The target is the molybdopterin synthase subunit MoaD from an unclassified Nocardiopsis: MRVTVHLTSVLRVDAEGATHVPLEVEDGTELRGVLDALAARHPGLDRRIRDEQGALRRYVNVFVDQDECRSVGGLEAPVHDGSDVRLLPSVAGG

The starting binder is a nanobody, numbered sequentially along the chain shown: QVQLQESGGGLVQAGGSLRLSCAASERLFSKMAMGWFRQGPGKEREFAAAISASGYYTYYADSVKGRFTISRDNDKNTVYLQMNSLKPDDTAVYYCAAVYAGRFIDYRRESDYKYWGQGTQVTVSS

The two are predicted to dock like this:
């Protein structure tokens, strides 16, 4: 299934300037799997998003479409074909 | 301000169906999670169903699972509760509730909802 990750300007530095990253992932993939696929393509980006234990950094908001991920399962939130995943780091966290 | 108005309540025979609607006066409706709560005679208000802002995540109380279906139409700023196989125990005032999607919201928890409708009566006769 296709999932598109959208990056704010502060994150684009670690993604070779990309504004969005289209990913192909297995059906039934959760948000963690999407971020793992993103990390495989842009390893430096992942350090901005997750800590050493693989948890989302406190100041990073991740939206799966209109839903903030923590209210729908966090890294275990299911994603679906055509999902838009938005990474919104706090400037203070940054 | 978010204003919510329920409709579709009424009297129905046991085994029947009703569809409740809740219209929201909110430009950012697509960013809100929506819930239905109900209060039966002499009972505390209890969770019935909820739907996330995207509509992809739904939650049901065990007492209604398989019989009730929550859905939303973001173009009409409306959430629906399809109630099938109604029982006398489903008799209650049904309240529509809303909260902006955000961190640490539990859609089953009444106290996490910020905006409430006036309620619509559903009565299921034997």
């Amino acid at each position: 299934m296709r999932v598109t990750v959208h990056l704010t300007s502060v994150l684009r530095v670690d993604a070779e300037g990309a504004t969005h990253v289209p990913l192909e992932v297995e059906d039934g993939t959760e948000l963690r799997g999407v971020l793992d696929a993103l990390a495989a393509r842009h390893p430096g980006l992942d350090r901005r998003i997750r800590d050493e234990q693989g948890a989302l950094r406190r100041y990073v908001n991740v939206f799966v479409d209109q839903d903030e991920c923590r209210s729908v399962g966090g890294l275990e939130a299911p994603v679906h074909d055509g999902s838009d995943v938005r990474l919104l780091p706090s400037v203070a966290g940054g | 301000q978010v204003q919510l108005q329920e409709s579709g309540g009424g009297l129905v025979q046991a085994g029947g169906s009703l569809r409740l609607s809740c219209a929201a006066s909110e430009r950012l409706f697509s960013k809100m999670a929506m819930g239905w709560f109900r209060q039966g005679p002499g009972k505390e208000r209890e969770f019935a169903a909820a739907i996330s802002a995207s509509g992809y995540y739904t939650y049901y109380a065990d007492s209604v699972k398989g019989r009730f279906t929550i859905s939303r139409d973001n173009d009409k700023n409306t959430v629906y509760l399809q109630m099938n196989s109604l029982k006398p125990d489903d008799t209650a005032v049904y309240y529509c509730a809303a909260v902006y999607a955000g961190r640490f919201i539990d859609y089953r928890r009444e106290s996490d909802y910020k905006y409430w409708g006036q309620g619509t009566q559903v009565t299921v006769s034997s």

Every structure here is modelled, and every effect on binding comes from a computed interface score rather than from an experiment.

The first mutant combines Y56G in CDR2 with Y107L in CDR3. In the starting design, the binder's Y56 lies against the target's H80, and Y107 rests on S71. Relative to the starting design, the pair seems to disfavor complex formation with the target, by a plain margin in the prediction. The mutant's modelled complex is too uncertain to read new contacts from. Glycine has no side chain with which to cover H80, which may be part of the cost. The starting design remains the current lead.

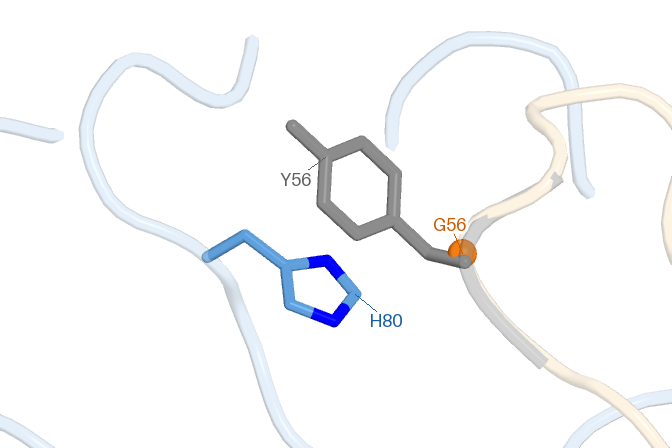
Close-up of Y56G near the target's H80, with the old side chain in gray, the new one in orange and the target residue in blue. Each close-up shows one of several predicted models, with close polar atoms joined by dashes; some don't hold up in repeat predictions, and the text doesn't count them.

Next come K31Y in CDR1, A53H in CDR2 and R103D in CDR3. K31 only grazes the target's Q66. A53 sits on Q66 and makes a backbone hydrogen bond to D67. R103 does much more: its side chain hydrogen-bonds to N61 and to the backbone of R58 and lies along E68 and R70, although its charge matches that of R70. For this triple mutant, the interface with the target is predicted to bind far worse. No reliable new contacts emerge, but R103D probably hurts by placing a negative charge where the target already has E68. All three changes are dropped.

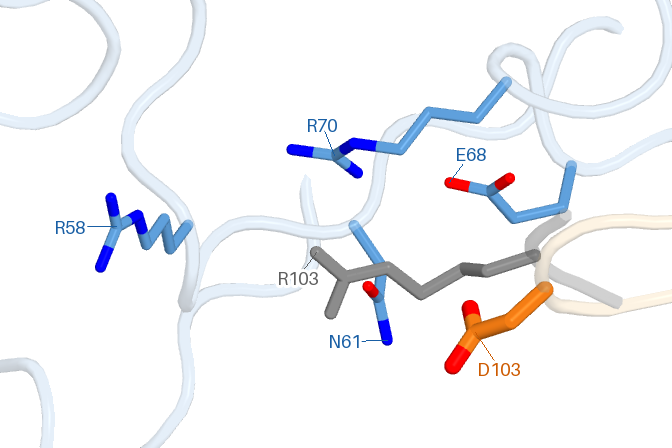
Close-up of R103D, laid onto the earlier design's pose, with the target's R58, N61, E68 and R70.

The third mutant carries S52Y and Y56N in CDR2 and G102T in CDR3. S52 hydrogen-bonds to the target's D67, Y56 covers H80, and G102 makes only slight contact with E68 and S71. With S52Y, Y56N and G102T in place, predicted target binding is greatly diminished. The model does not settle on a trustworthy interface. A likely factor is size, since tyrosine is far bulkier than the serine that sits beside D67. The lead is unchanged.

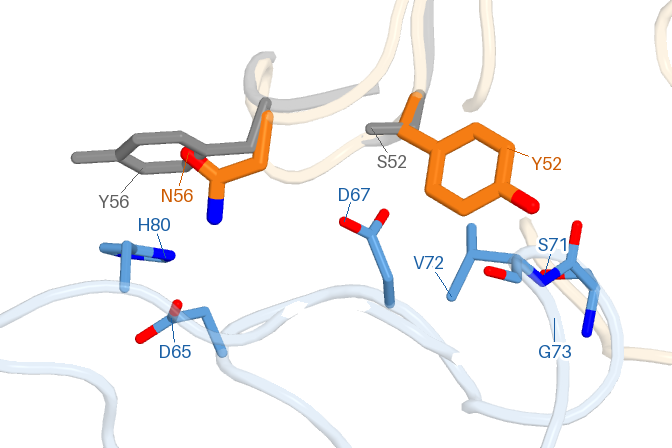
Close-up of S52Y and Y56N, laid onto the earlier design's pose, with the target's D65, D67, S71, V72, G73 and H80.

Another mutant joins S30Q in CDR1, S52H in CDR2 and F104E in CDR3. S30 brushes Q66, S52 holds its hydrogen bond to D67, and F104 has no lasting contact with the target. As far as binding the target goes, this trio is predicted to be strongly detrimental. Its contacts cannot be read with confidence. Histidine at 52 is again much larger than serine, which may crowd the D67 contact, but the other two changes could contribute. None is kept.

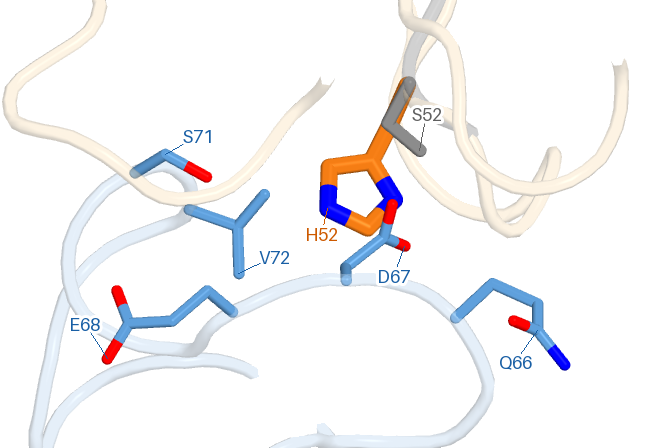
Close-up of S52H, laid onto the earlier design's pose, with the target's Q66, D67, E68, S71 and V72.

A53Y and S54N alter two neighbors in CDR2. A53 packs against Q66 and gives a backbone hydrogen bond to D67, while S54 bonds to D67 through both its backbone and its side chain. Introduced into this binder, the pair is a large setback for binding in the prediction. The new interface is poorly defined. Both replacements are larger than the originals, so crowding around D67 is a reasonable inference. The starting design still leads.

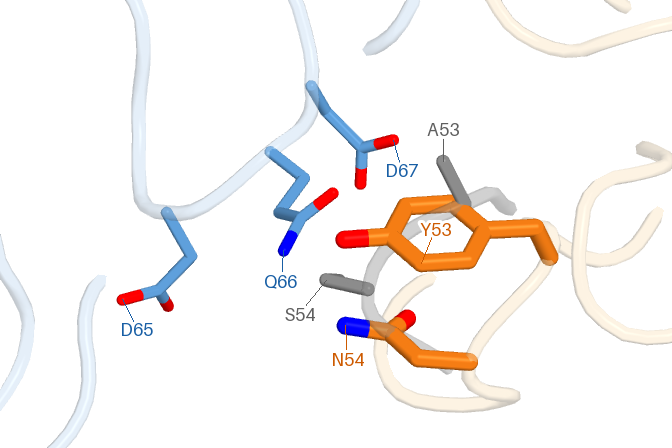
Close-up of S54N and A53Y with the target's D65, Q66 and D67.

S52N, Y56F and Y59T also fall in CDR2. S52 and Y56 have the contacts already described, to D67 and H80, and Y59 just reaches S71 and V72. The binder with these three changes should bind the target far less avidly than the current lead. The predicted complex is again unsure. Asparagine is polar like serine but bulkier, so polarity alone may not be enough at 52. How much Y56F or Y59T adds to the loss cannot be told, and all three are discarded.

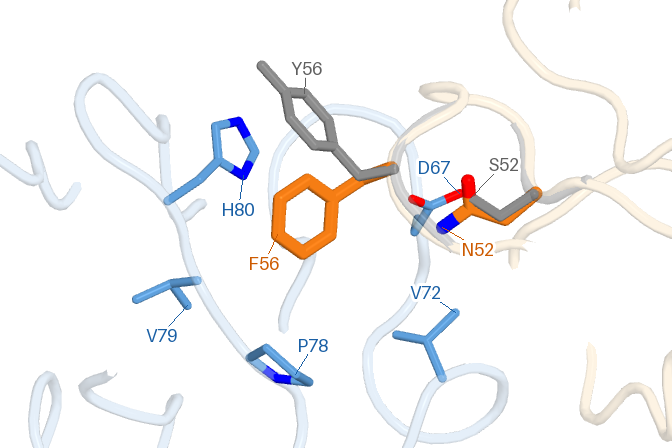
Close-up of Y56F and S52N, laid onto the earlier design's pose, with the target's D67, V72, P78, V79 and H80.

The following mutant has S52Y and Y59T, leaving Y56 in place. The residues replaced are the serine bonded to D67 and the tyrosine at the edge of S71 and V72. Relative to the current lead, the pair seems to disfavor complex formation strongly, by prediction. No dependable contacts can be assigned. The bulk of tyrosine at 52 is a plausible cause, though Y59T is not separated from it. The lead stands.

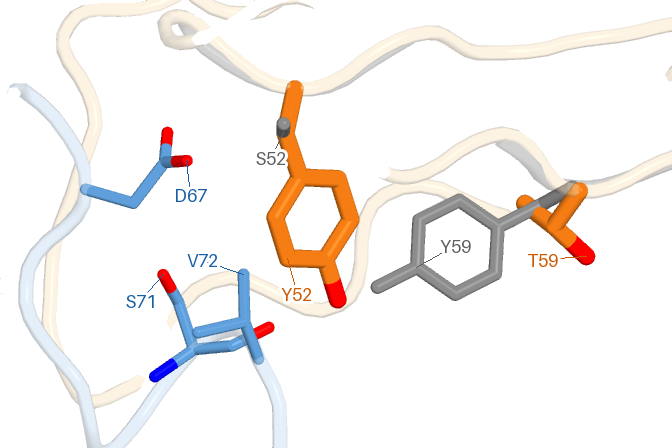
Close-up of S52Y and Y59T, laid onto the earlier design's pose, with the target's D67, S71 and V72.

K31L in CDR1 is paired with I105V in CDR3. K31 skims Q66, and I105 has a similarly light contact with S71. For this mutant, the interface with the target is predicted to bind about as well as before. L31 still skims Q66 and V105 still lightly meets S71. With so little contact at either position, there may be little to lose, even when lysine's charge goes. Neither change is carried forward.

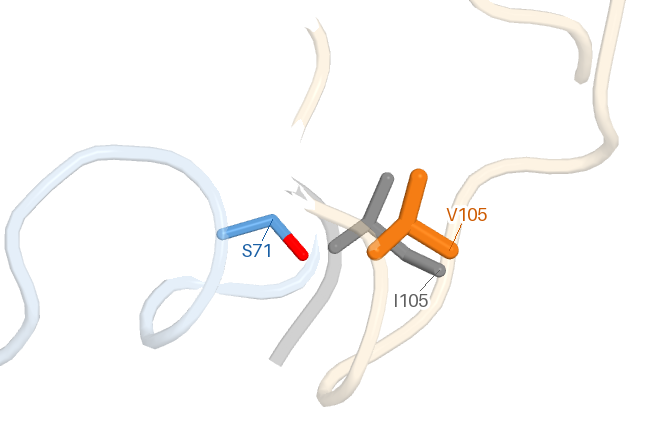
Close-up of I105V with the target's S71.

G102H and K114D both lie in CDR3. G102 lightly touches E68 and S71, and K114 has no steady contact. With G102H and K114D introduced, predicted target binding is enhanced, by a plain margin. H102 now makes light contact with F63 and E68, while D114 remains without a steady contact. The larger shift is nearby: R103 gives up its bonds to N61 and the R58 backbone and its packing on E68, and instead makes a backbone hydrogen bond to S71. F104 comes to rest on S71, and Y107 reaches V72. The added aromatic packing may help, but the two changes cannot be credited separately. Both enter the new lead.

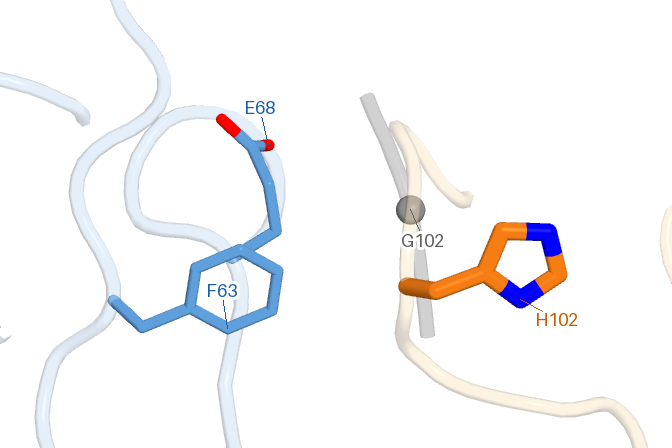
Close-up of G102H with the target's F63 and E68.

On this lead, S30E and K31R in CDR1 are combined with S52N in CDR2. S30 and K31 each have only marginal contact with Q66, and S52 keeps its hydrogen bond to D67. As far as binding the target goes, the combination is strongly detrimental in the prediction. The resulting interface is not modelled reliably. Of the three, S52N alters the firmest contact, and its extra size may again be unwelcome. The lead keeps S30, K31 and S52.

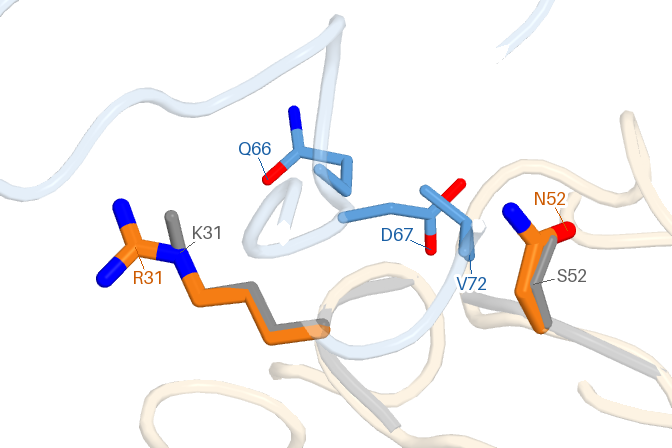
Close-up of S52N and K31R, laid onto the earlier design's pose, with the target's Q66, D67 and V72.

Y56A, Y59G and Y107Q remove three tyrosines at once. Y56 covers H80, Y59 grazes S71 and V72, and Y107 now packs against S71 and V72. Introduced into this binder, the set is a severe setback for binding, as computed. The replacement contacts are too uncertain to describe. Losing three aromatic side chains would be expected to thin the packing, although the share due to each is unknown. None is retained.

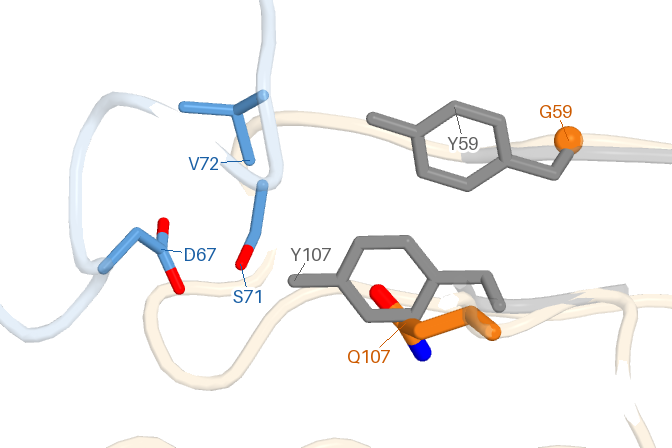
Close-up of Y107Q and Y59G, laid onto the earlier design's pose, with the target's D67, S71 and V72.

F104R and I105T are adjacent changes in CDR3. F104 packs on R70 and S71, and I105 makes a backbone hydrogen bond to S71. The binder with both should bind the target far more avidly than the current lead. R104 hydrogen-bonds to N61 and the R58 backbone, packs on E68 and R70, and forms a salt bridge with E68. T105 keeps the backbone bond to S71, H102 now packs on F63, and Y107 loses V72. The opposite charges of R104 and E68 probably help, despite the like charge at R70. I105T travels with F104R, so its share is open, and both join the lead.

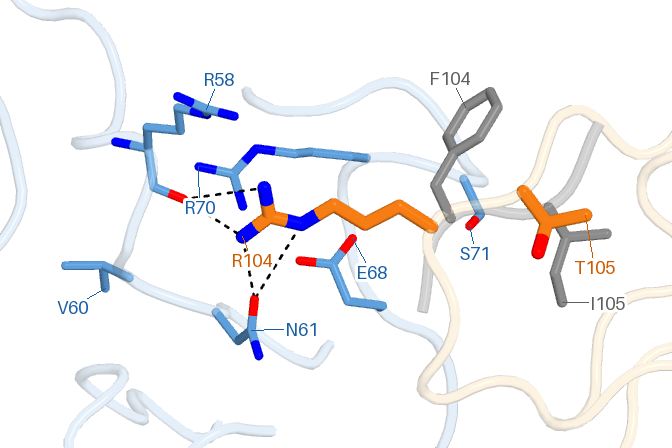
Close-up of F104R and I105T with the target's R58, V60, N61, E68, R70 and S71.

L28D in CDR1 now comes with H102G and T105I in CDR3. L28 has no steady contact, H102 packs on F63, and T105 holds its backbone bond to S71. Relative to the current lead, the three together seem to disfavor complex formation strongly, again by prediction. G102 barely reaches F63, while I105 keeps the backbone bond. R104 loses its hydrogen bonds to N61 and the R58 backbone, and A101 loses a backbone-to-backbone bond with E68. Those losses fit the weaker prediction, but the contacts do not show which change causes them. The lead is kept as it was.

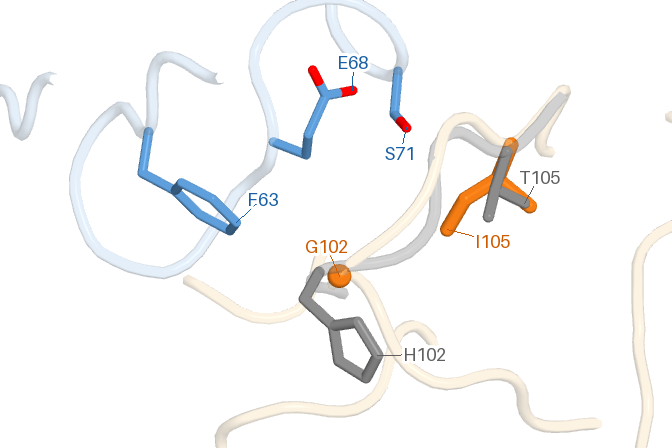
Close-up of H102G and T105I with the target's F63, E68 and S71.

S30Y in CDR1 is tried with R104F and T105L in CDR3. S30 brushes Q66, R104 holds the network around R58, N61, E68 and R70, and T105 has its backbone bond to S71. For this mutant, the interface with the target is predicted to bind far worse. Y30 packs more fully on Q66 and Y107 regains V72, but F104 touches only R70 and S71. The A101 bond to E68 and the H102 packing on F63 also go. Uncharged phenylalanine cannot replace arginine's salt bridge, a likely part of the loss. R104 and T105 stay in the lead.

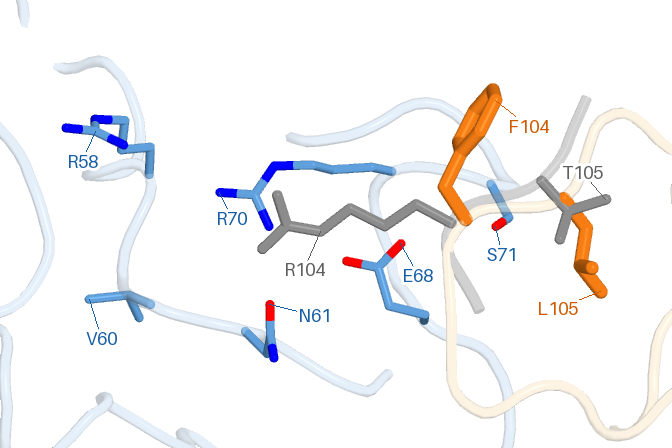
Close-up of R104F and T105L with the target's R58, V60, N61, E68, R70 and S71.

Another triple mutant has S52I and Y56F in CDR2 with Y107R in CDR3. The residues they replace bond to D67, cover H80 and pack on S71, respectively. With S52I, Y56F and Y107R together, predicted target binding is greatly diminished. The model offers no trustworthy replacement contacts. Isoleucine's side chain cannot hydrogen-bond to D67 as serine's does, which may explain some of the drop. The current lead is untouched.

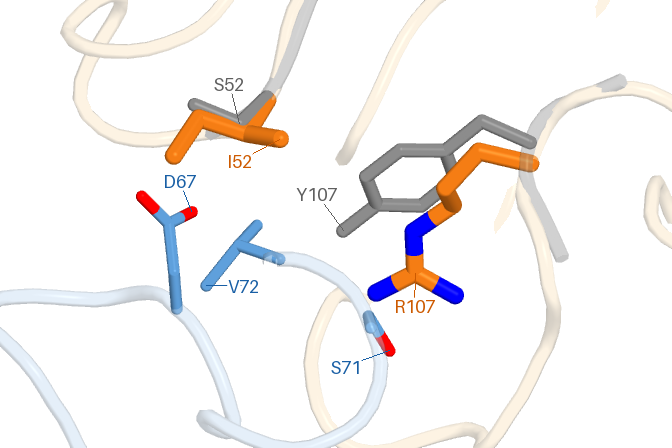
Close-up of Y107R and S52I, laid onto the earlier design's pose, with the target's D67, S71 and V72.

Y100D, H102G and Y107L all fall in CDR3. Y100 has no steady target contact, H102 packs on F63, and Y107 packs on S71. As far as binding the target goes, the trio is beneficial in the prediction, by a plain margin. D100 still has no steady contact, G102 only skims F63 and E68, and L107 has just a light touch on S71. T105 gains a side-chain hydrogen bond to S71 beside its backbone one. That bond may help, but the contacts as a whole do not fully explain the gain. All three changes become part of the lead, returning position 102 to its original glycine.

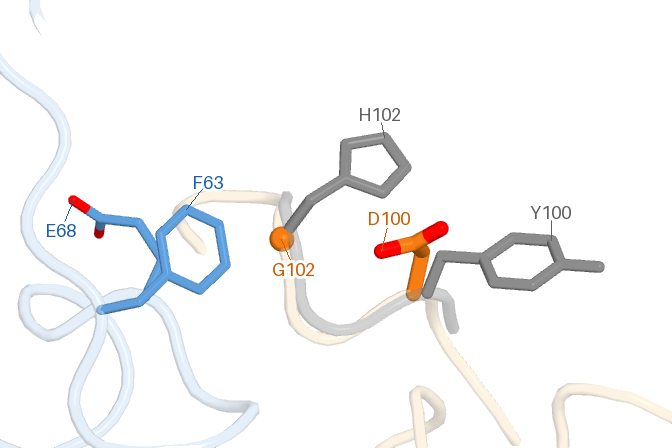
Close-up of H102G and Y100D with the target's F63 and E68.

S30H in CDR1 is paired with T105I in CDR3. S30 grazes Q66, and T105 bonds to S71 through both backbone and side chain. Introduced into this binder, the pair is a neutral change for binding, as predicted. H30 still grazes Q66, and I105 keeps the backbone bond but not the side-chain one. The surviving backbone bond may be what matters more here. The lead retains S30 and T105.

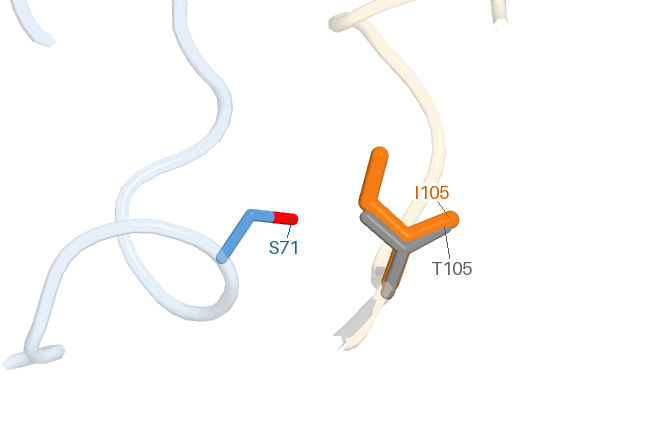
Close-up of T105I with the target's S71.

The same two changes, S30H and T105I, then appear with M32Y, also in CDR1. M32 has no steady contact with the target. The binder with all three should bind the target about as avidly as the current lead. Y32 makes no steady contact either, and the other two positions behave as in the previous mutant. A residue away from the target has little obvious means of changing the interface directly. Nothing is carried forward.

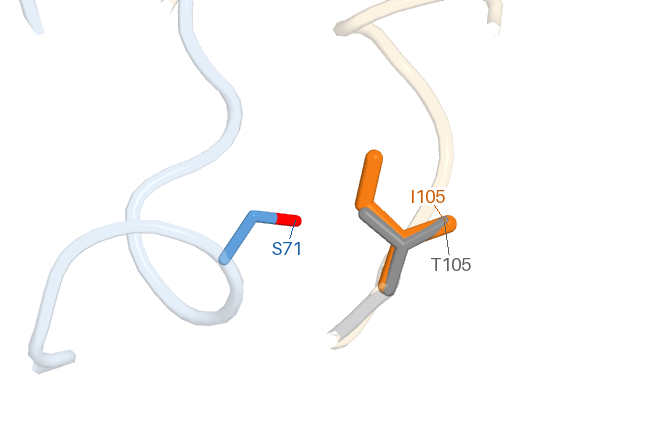
Close-up of T105I, here in the mutant with S30H and M32Y, with the target's S71.

S54T and Y57M return to CDR2. S54 bonds to D67 through backbone and side chain. Y57 packs on D67, V72 and P78, and its side chain hydrogen-bonds to the P78 backbone. Relative to the current lead, the pair seems to disfavor complex formation strongly, in the prediction. The new contacts are not well resolved. Methionine lacks tyrosine's ring and hydroxyl, so it is a poor substitute for Y57's combined role, though S54T may also contribute. Both changes are set aside.

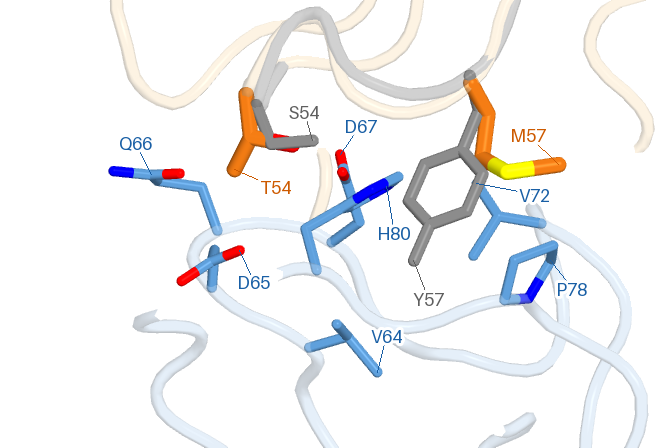
Close-up of Y57M and S54T, laid onto the earlier design's pose, with the target's V64, D65, Q66, D67, V72, P78 and H80.

The overall best is therefore the lead carrying Y100D, F104R, I105T, Y107L and K114D, predicted to bind far more strongly than the starting design: QVQLQESGGGLVQAGGSLRLSCAASERLFSKMAMGWFRQGPGKEREFAAAISASGYYTYYADSVKGRFTISRDNDKNTVYLQMNSLKPDDTAVYYCAAVDAGRRTDLRRESDYDYWGQGTQVTVSS

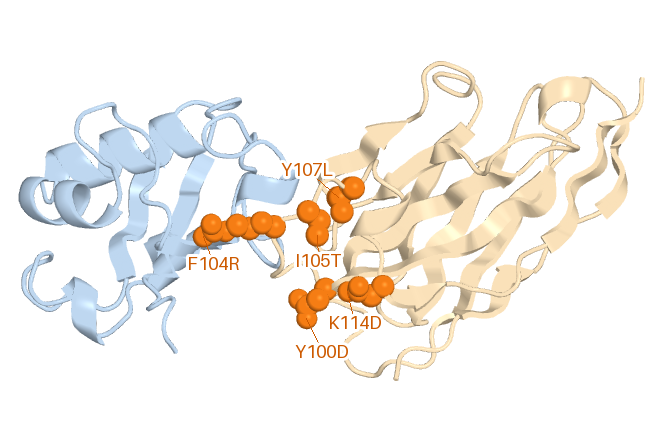
The whole final complex, with the target in pale blue, the binder in pale orange and the side chains that differ from the start shown as orange spheres.

What this target wants, as far as the predictions go, is a binder that meets two neighboring regions with different chemistry. Every mutant carries at least two changes, so these lessons describe tendencies rather than isolated effects.

The first region is the loop around the target's D67, together with V72, P78 and H80, and CDR2 covers it. The predictions favor small residues at 52, 53 and 54, with serine at 52 and 54 bonding to D67. Every larger replacement tried there comes in a mutant that scores far worse, whether it is aromatic, polar or greasy. At 56 and 57 they favor tyrosine, which packs on H80 at the first position and on D67, V72 and P78 at the second. No mutant lacking either tyrosine holds its own. Y59 touches little, yet the mutants that replace it also fall well behind, so it is prudent to leave it alone.

The second region runs through R58, N61, E68, R70 and S71, and CDR3 covers it. Arginine at 104 has the strongest support: it arrives with a large predicted gain and leaves with a large predicted loss, each time alongside other changes. Its positive charge suits E68, while the nearby R70 is a reason not to pile on more positive charge. An acidic residue at 103 or 104 appears only in mutants that score far worse. Position 105 seems more forgiving, since its backbone bond to S71 survives threonine, isoleucine and leucine, although some of those mutants do poorly for reasons that are not isolated.

Other positions depend on their surroundings. Leucine at 107 is part of one weaker mutant and one stronger one, and at 102 both histidine and glycine appear in improved designs. Aspartates at 100 and 114 come with gains that their contacts do not explain. In CDR1, contact is slight, and changes there are neutral in some combinations and part of large losses in others. The safest course the predictions suggest is to keep the compact serines and the tyrosines of CDR2, place arginine opposite E68, and avoid bulk beside D67 or negative charge beside E68.